# Minibinder replacements against a MAGI-2 PDZ domain

The target was a PDZ domain of the human scaffold protein MAGI-2 (membrane-associated guanylate kinase, WW and PDZ domain-containing protein 2).

Target sequence: DVVIHRKENEGFGFVIISSLNRPESGSTITVPHKIGRIIDGSPADRCAKLKVGDRILAVNGQSIINMPHADIVKLIKDAGLSVTLRIIPQE

Starting minibinder, 93 residues: SRKEIARRNLVRAINRLIRNLRRLIKTANPEDARAFRKMIRVLKRVRRRVQRGGRLSIAELIDIADMVQEYRKVSKRLLFNFIDAAAVFIKNQ

Co-folded model of the target and the binder:
């Protein structure tokens, strides 16, 4: 798990990509949510434990594997000043 | 200067994204067209502020990115070009 802390009036600073991981013929379903960008100087960047391309499995203990992107955004906004991400590093 | 270059690049990225949104409005249902017009208003506000020497926050950048990503028809290439240009601008402001 990766925990990111932020101050009031700043974002966590990561952008989630949710629509790029469609199954292809003969492929096993992949995790649809990845870190797409990490903004320099943000809490996510300073935490140094996230990388672009990391797959996100859960937010604050709640699985997001089948969650629409808009719901994930809301979940993170509702988390307040800290968020716990369960990730699988990209290889 | 790096700040001036970053500002110009951000304004250019905003203009390209607005152009994409305007094309999408022409064939969009009323609900999507309303959303695209809102995105254009937000982008125009950011462009005006940046052109006048104002700042862009990381939180604001993320909010815009999340809003636009809800609509699959918006070009992801143009969106991420905007995100990248904005991140560089934020670094140099």
């Amino acid at each position: 798990d990766v925990v990111i802390h932020r101050k009031e009036n700043e974002g966590f600073g990561f952008v989630i990509i949710s629509s790029l991981n469609r199954p292809e013929s003969g492929s096993t379903i992949t995790v649809p949510h990845k870190i797409g960008r990490i903004i320099d100087g943000s809490p996510a960047d300073r935490c140094a434990k996230l990388k672009v391309g990391d797959r996100i499995l859960a937010v604050n203990g709640q699985s997001i594997i089948n969650m629409p992107h808009a719901d994930i955004v809301k979940l993170i906004k509702d988390a307040g000043l800290s968020v716990t991400l369960r990730i699988i590093p990209q290889e | 200067s790096r700040k001036e270059i970053a500002r110009r690049n951000l304004v250019r990225a905003i203009n390209r994204l607005i152009r994409n949104l305007r094309r999408l409005i022409k064939t969009a249902n009323p609900e999507d067209a309303r959303a695209f017009r809102k995105m254009i208003r937000v982008l125009k506000r950011v462009r005006r502020r940046v052109q006048r020497g104002g700042r862009l926050s990381i939180a604001e950048l993320i909010d815009i990115a999340d809003m636009v990503q809800e609509y699959r028809k918006v070009s992801k290439r143009l969106l991420f070009n905007f995100i990248d240009a904005a991140a560089v601008f934020i670094k140099n402001q």

The site on the target spanned strand residues F14 to S18, G36 and R37, helix residues H69, A70, V73 and K77, and nearby loops, including I39 to S42. The binder met it mainly through helices 3 and 4.

All complexes were modeled, and all binding outcomes were predicted rather than measured. Each design made one replacement in the incumbent, the best binder up to that point.

## 1. K76E

Binder K76, in helix 4, grazed target S19. With K76E, predicted binding went up slightly, and this design became the incumbent. E76 only brushed target I17, while contact with target V15 passed from binder F80 to I83. These small changes did not clearly explain the gain.

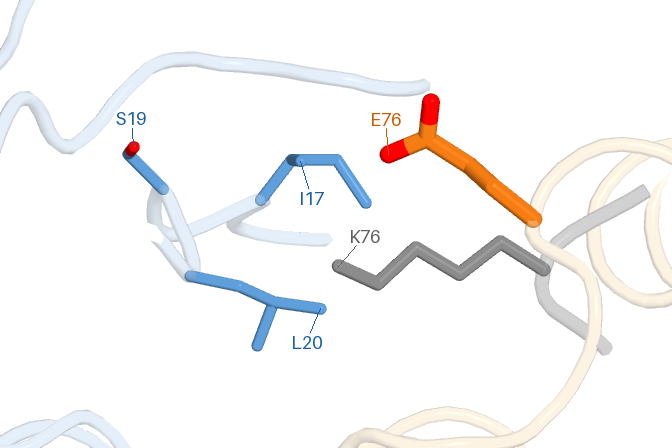
K76E, with the old side chain gray, the new one orange, and target I17, S19 and L20 blue. Only one of the repeated predictions is pictured each time, with dashes for its possible hydrogen bonds; the text goes by what most predictions agree on, which may be fewer bonds.

## 2. D66Q

Binder D66, in helix 3, rested against target V73. The predicted affinity with D66Q trailed the incumbent's. Q66 added contacts with target V15 and H69 and hydrogen-bonded to the target's I16 backbone, but binder Q69 lost its own bond there. The glutamines may have competed for the same strand edge.

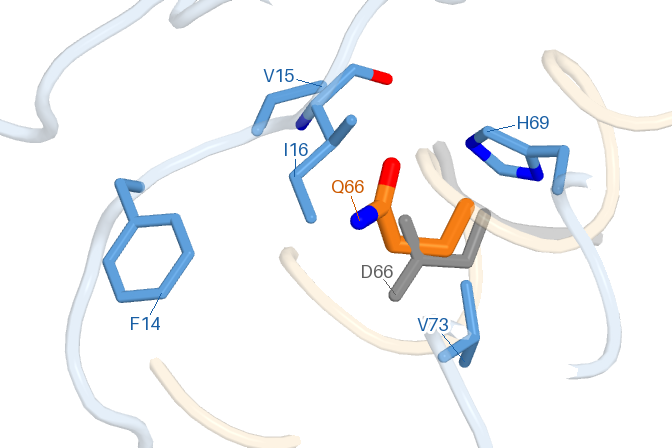
D66Q with target V15, I16, H69 and V73.

## 3. R72P

Binder R72, in a loop, hydrogen-bonded to the target's S19 backbone and lay against its L20. The R72P variant's modeled engagement faded sharply, and no reliable pose emerged. Proline cannot donate a hydrogen bond and restricts the backbone, either of which could have contributed.

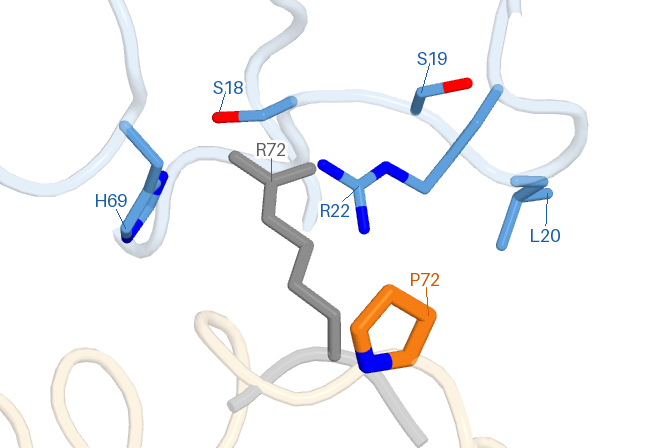
R72P with target S18, S19, L20 and R22.

## 4. I62V

Binder I62, in helix 3, sat against target G13. With I62V, predicted binding went up, and the incumbent became K76E/I62V. V62 touched both G13 and V15 of the target. Valine keeps isoleucine's branching with one carbon fewer, which probably fitted better so close to the target backbone.

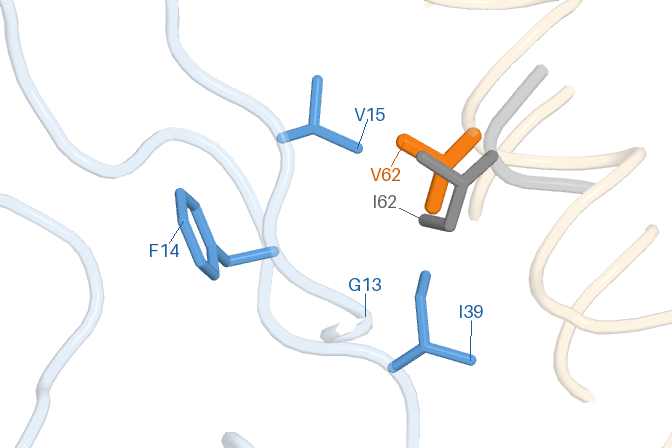
I62V with target G13, F14, V15 and I39.

## 5. V42I

Binder V42, in helix 2, had no lasting target contact. The computed affinity with V42I roughly equaled the incumbent's, and the replacement was not kept. I42 also stayed clear of the target, which probably explained the result, although some contacts changed elsewhere.

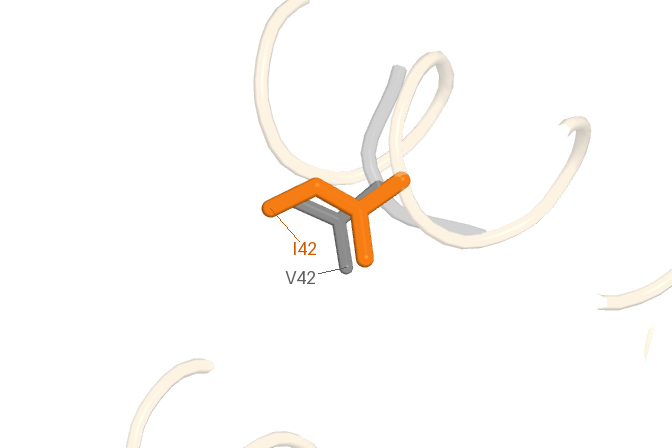
V42I, with no target residue close enough to draw.

## 6. D66Q

With I62V in place, binder D66 touched target H69 and V73. This time the D66Q variant's predicted engagement remained about steady, and the incumbent stayed. Q66 again took the target I16 backbone bond from binder Q69, but Q69 now bonded to the target's S18 backbone, perhaps offsetting the loss.

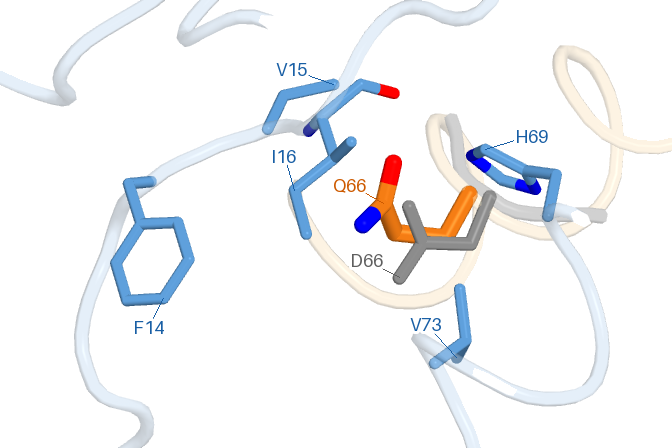
D66Q with target F14, V15, I16, H69 and V73.

## 7. E76R

In the incumbent, binder E76 leaned on target L20. With E76R, predicted binding stayed about level, so glutamate remained. R76 touched the same leucine. Tolerance of the reversed charge suggested that negative charge was not what this position contributed.

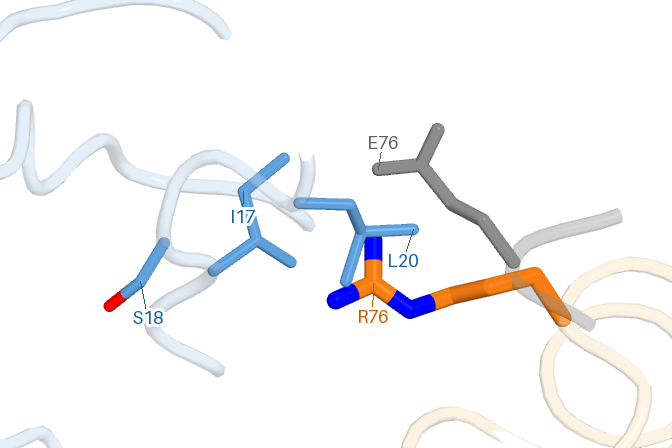
E76R with target I17, S18 and L20.

## 8. E76D

E76D shortened the binder side chain beside target L20 while keeping its charge. Its predicted affinity fell short of the incumbent's. D76 only skimmed target I17, the binder shifted, and the salt bridge from binder D63 to target K77 was lost. Aspartate is a poor helix former and may have disturbed helix 4.

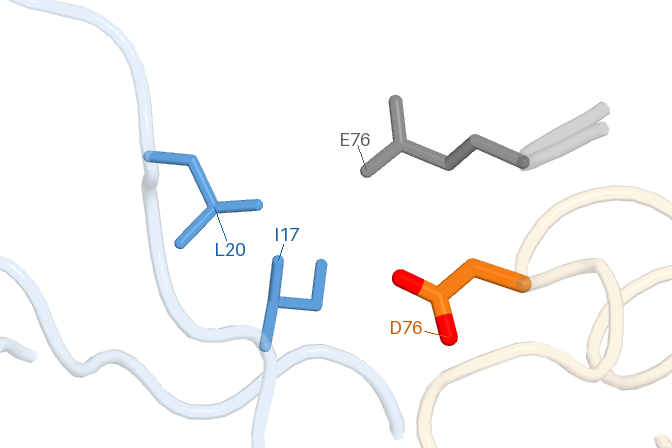
E76D with target I17 and L20.

## 9. R72W

Binder R72 now made only light contact with target L20 and N21. The R72W variant's modeled engagement held about steady, and it was not adopted. W72 lay against target R22 and P23, and binder Q69 gained hydrogen bonds to target H69 and the S18 backbone. The large ring apparently offered an alternative way to meet this target loop.

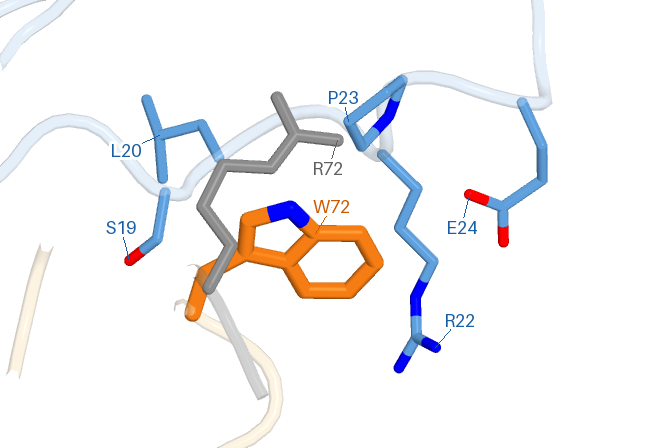
R72W with target L20, R22 and P23.

## 10. R72I

R72I put a branched hydrophobic residue where the binder's arginine had brushed target L20 and N21. The computed affinity trailed the incumbent's by a wide margin, and the binder could not be placed with confidence. Since tryptophan was tolerated, branching next to the loop backbone was a likelier cause than lost charge.

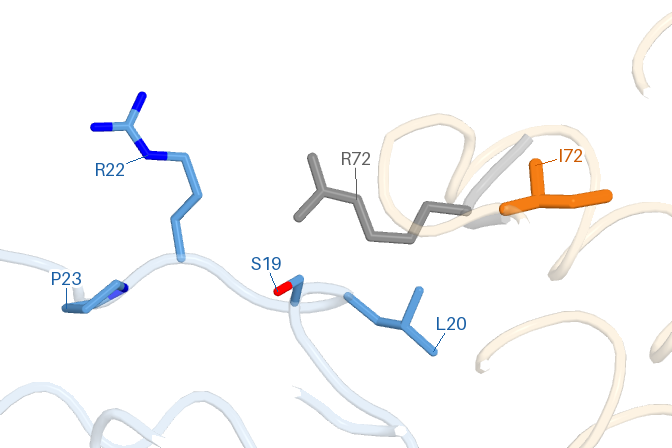
R72I with target S19, L20, R22 and P23.

## 11. Q69Y

Binder Q69, in helix 3, hydrogen-bonded to the target's I16 backbone and touched its I17, L20 and H69. With Q69Y, predicted binding hardly moved, and the incumbent stood. Y69 kept the target I17 and H69 contacts and bonded to the target's S18 backbone instead, suggesting that the original bond was replaceable.

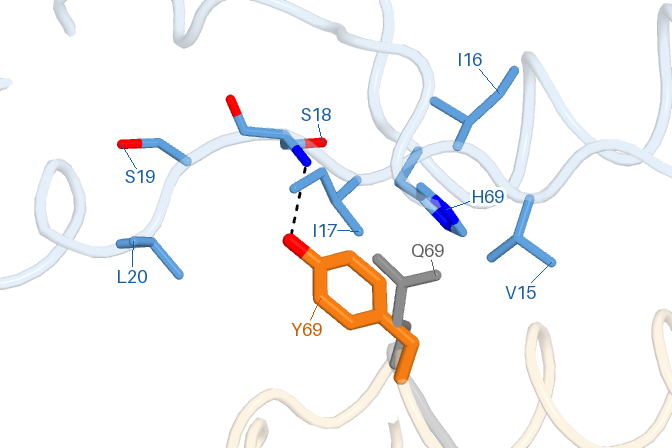
Q69Y with target I16, I17, S18 and H69.

## 12. F80Q

Binder F80, in helix 4, lay against target I17 and R37. The F80Q variant's predicted engagement dropped steeply, leaving no dependable pose. A phenyl ring can cover both an isoleucine and the flank of an arginine, which the smaller, polar glutamine probably could not do.

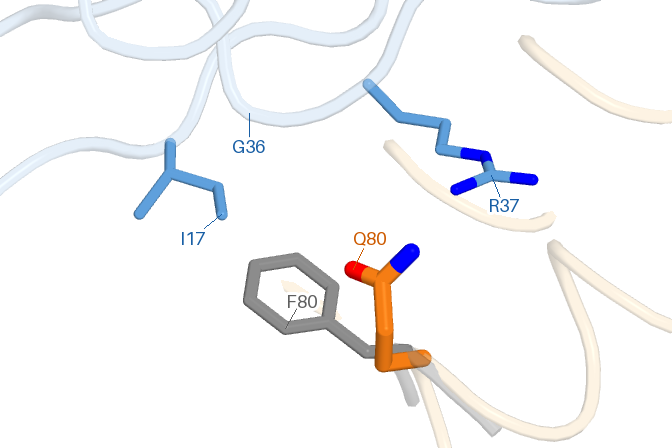
F80Q with target I17, G36 and R37.

## 13. E76S

E76S put a small, neutral residue where the binder's glutamate touched target L20. Predicted binding stayed roughly put, and E76 was retained. S76 made no persistent target contact, while binder R72 gained a bond to the target's S18 backbone. Direct contact from position 76 therefore seemed dispensable.

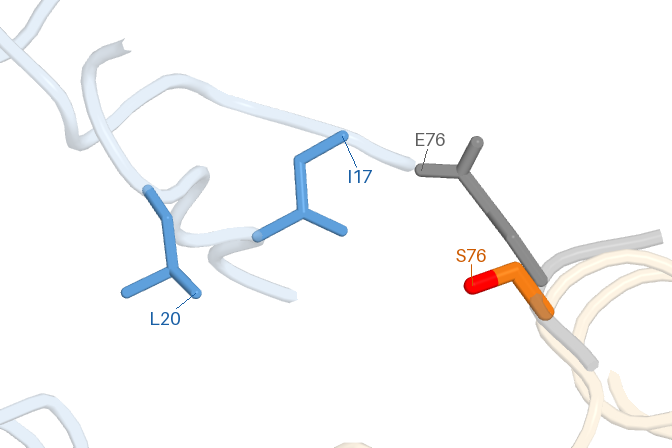
E76S with target I17 and L20.

## 14. D84Q

Binder D84, in helix 4, formed a salt bridge with target R37. The affinity expected from D84Q lay far below the incumbent's, and the pose became uncertain. Glutamine can hydrogen-bond but carries no charge, so losing the ion pair was the likely cause.

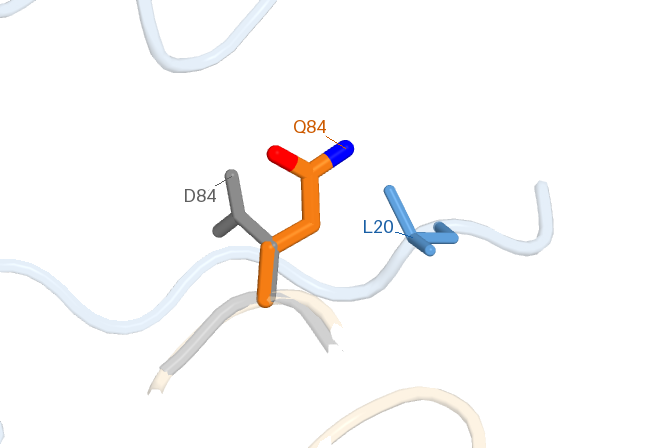
D84Q with target L20, the old binder laid onto the new pose.

## 15. V62L

Binder V62 fitted against target G13 and V15. The V62L variant's modeled engagement weakened greatly. The binder shifted, L62 met target G11, I39 and S42, and binder D63 lost its salt bridge to target K77. Leucine is larger and branches farther out, so it probably did not fit the space that valine had filled.

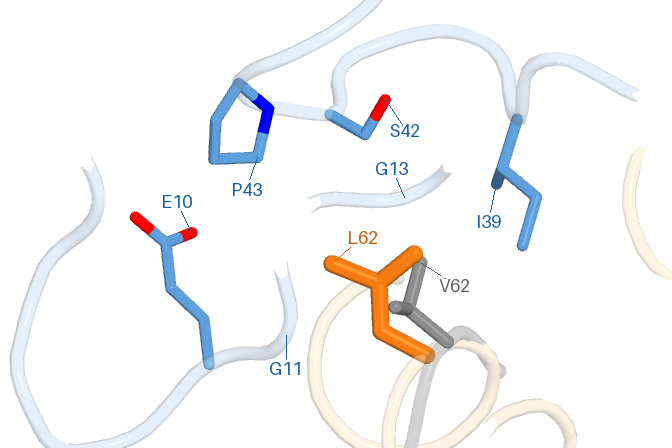
V62L with target G11, G13, I39 and S42, the old binder laid onto the new pose.

## 16. Q69V

Q69V removed the binder amide that bonded to the target's I16 backbone, at a position touching target I17, L20 and H69. Predicted binding went up, and the incumbent became K76E/I62V/Q69V. V69 kept the target I17 and H69 contacts, and binder F80 gained one with target G36. A compact nonpolar group may have covered this patch without the cost of stripping water from an amide or hydroxyl.

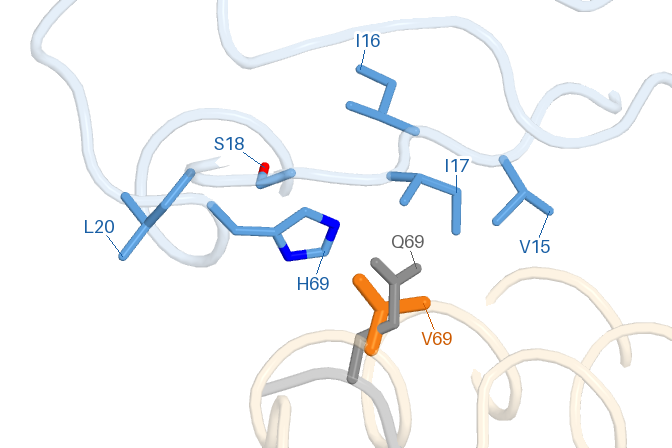
Q69V with target I16, I17, L20 and H69.

## 17. D84A

D84A cut the binder's salt-bridge partner for target R37 back to a methyl group. The predicted affinity fell far behind the incumbent's, with no trustworthy pose. Both a small and a longer neutral residue had now fared badly here, pointing to the charge as the important feature.

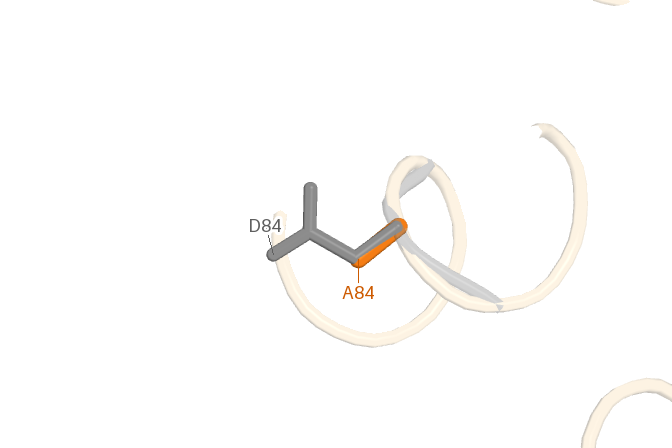
D84A, the old binder laid onto the new pose, with no target residue close enough to draw.

## 18. R72P

In this incumbent, binder R72 bonded to the target's S18 backbone and touched its L20. The R72P variant's predicted engagement faded, and it was not kept. Unlike in design 3, a pose survived, but P72 had no stable target contact and binder K91 lost its salt bridge to target D40. The intervening replacements may have cushioned the loss.

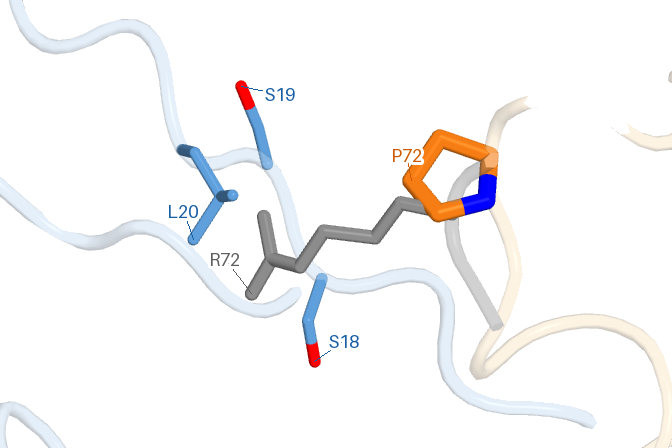
R72P with target S18, S19 and L20.

## The final design and what the target wanted

The best design was K76E/I62V/Q69V. It was predicted to bind far better than the starting binder, with moderate confidence in the modeled interface.

Final sequence: SRKEIARRNLVRAINRLIRNLRRLIKTANPEDARAFRKMIRVLKRVRRRVQRGGRLSIAELVDIADMVVEYRKVSERLLFNFIDAAAVFIKNQ

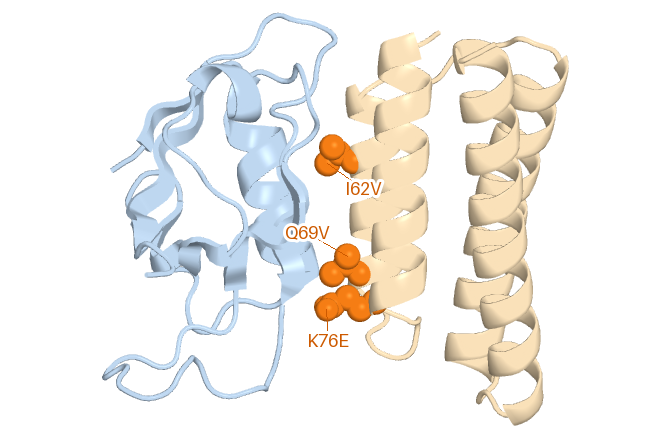
The final complex, with the target pale blue, the binder pale orange, and side chains that differ from the start as orange spheres.

The predictions favored compact hydrophobic residues on binder helix 3: valine at 62 against target G13, and valine at 69 against target I17 and H69. On helix 4 they favored an aromatic ring at 80, over target I17, G36 and R37, and a negative charge at 84, paired with target R37. Binder loop position 72 accepted arginine or tryptophan, both long enough to reach the target loop, while 76 tolerated glutamate, arginine or serine.

Other final contacts went untested, including binder I58 and L61 on target I39, and the salt bridges from binder D63 and K91 to target K77 and D40, respectively.

In the binder, the predictions disfavored leucine at 62, proline or isoleucine at 72, aspartate at 76, glutamine at 80, and the neutral replacements tried at 84. Glutamine at 66 brought no gain on either occasion, taking over a backbone hydrogen bond that a neighbor had already supplied.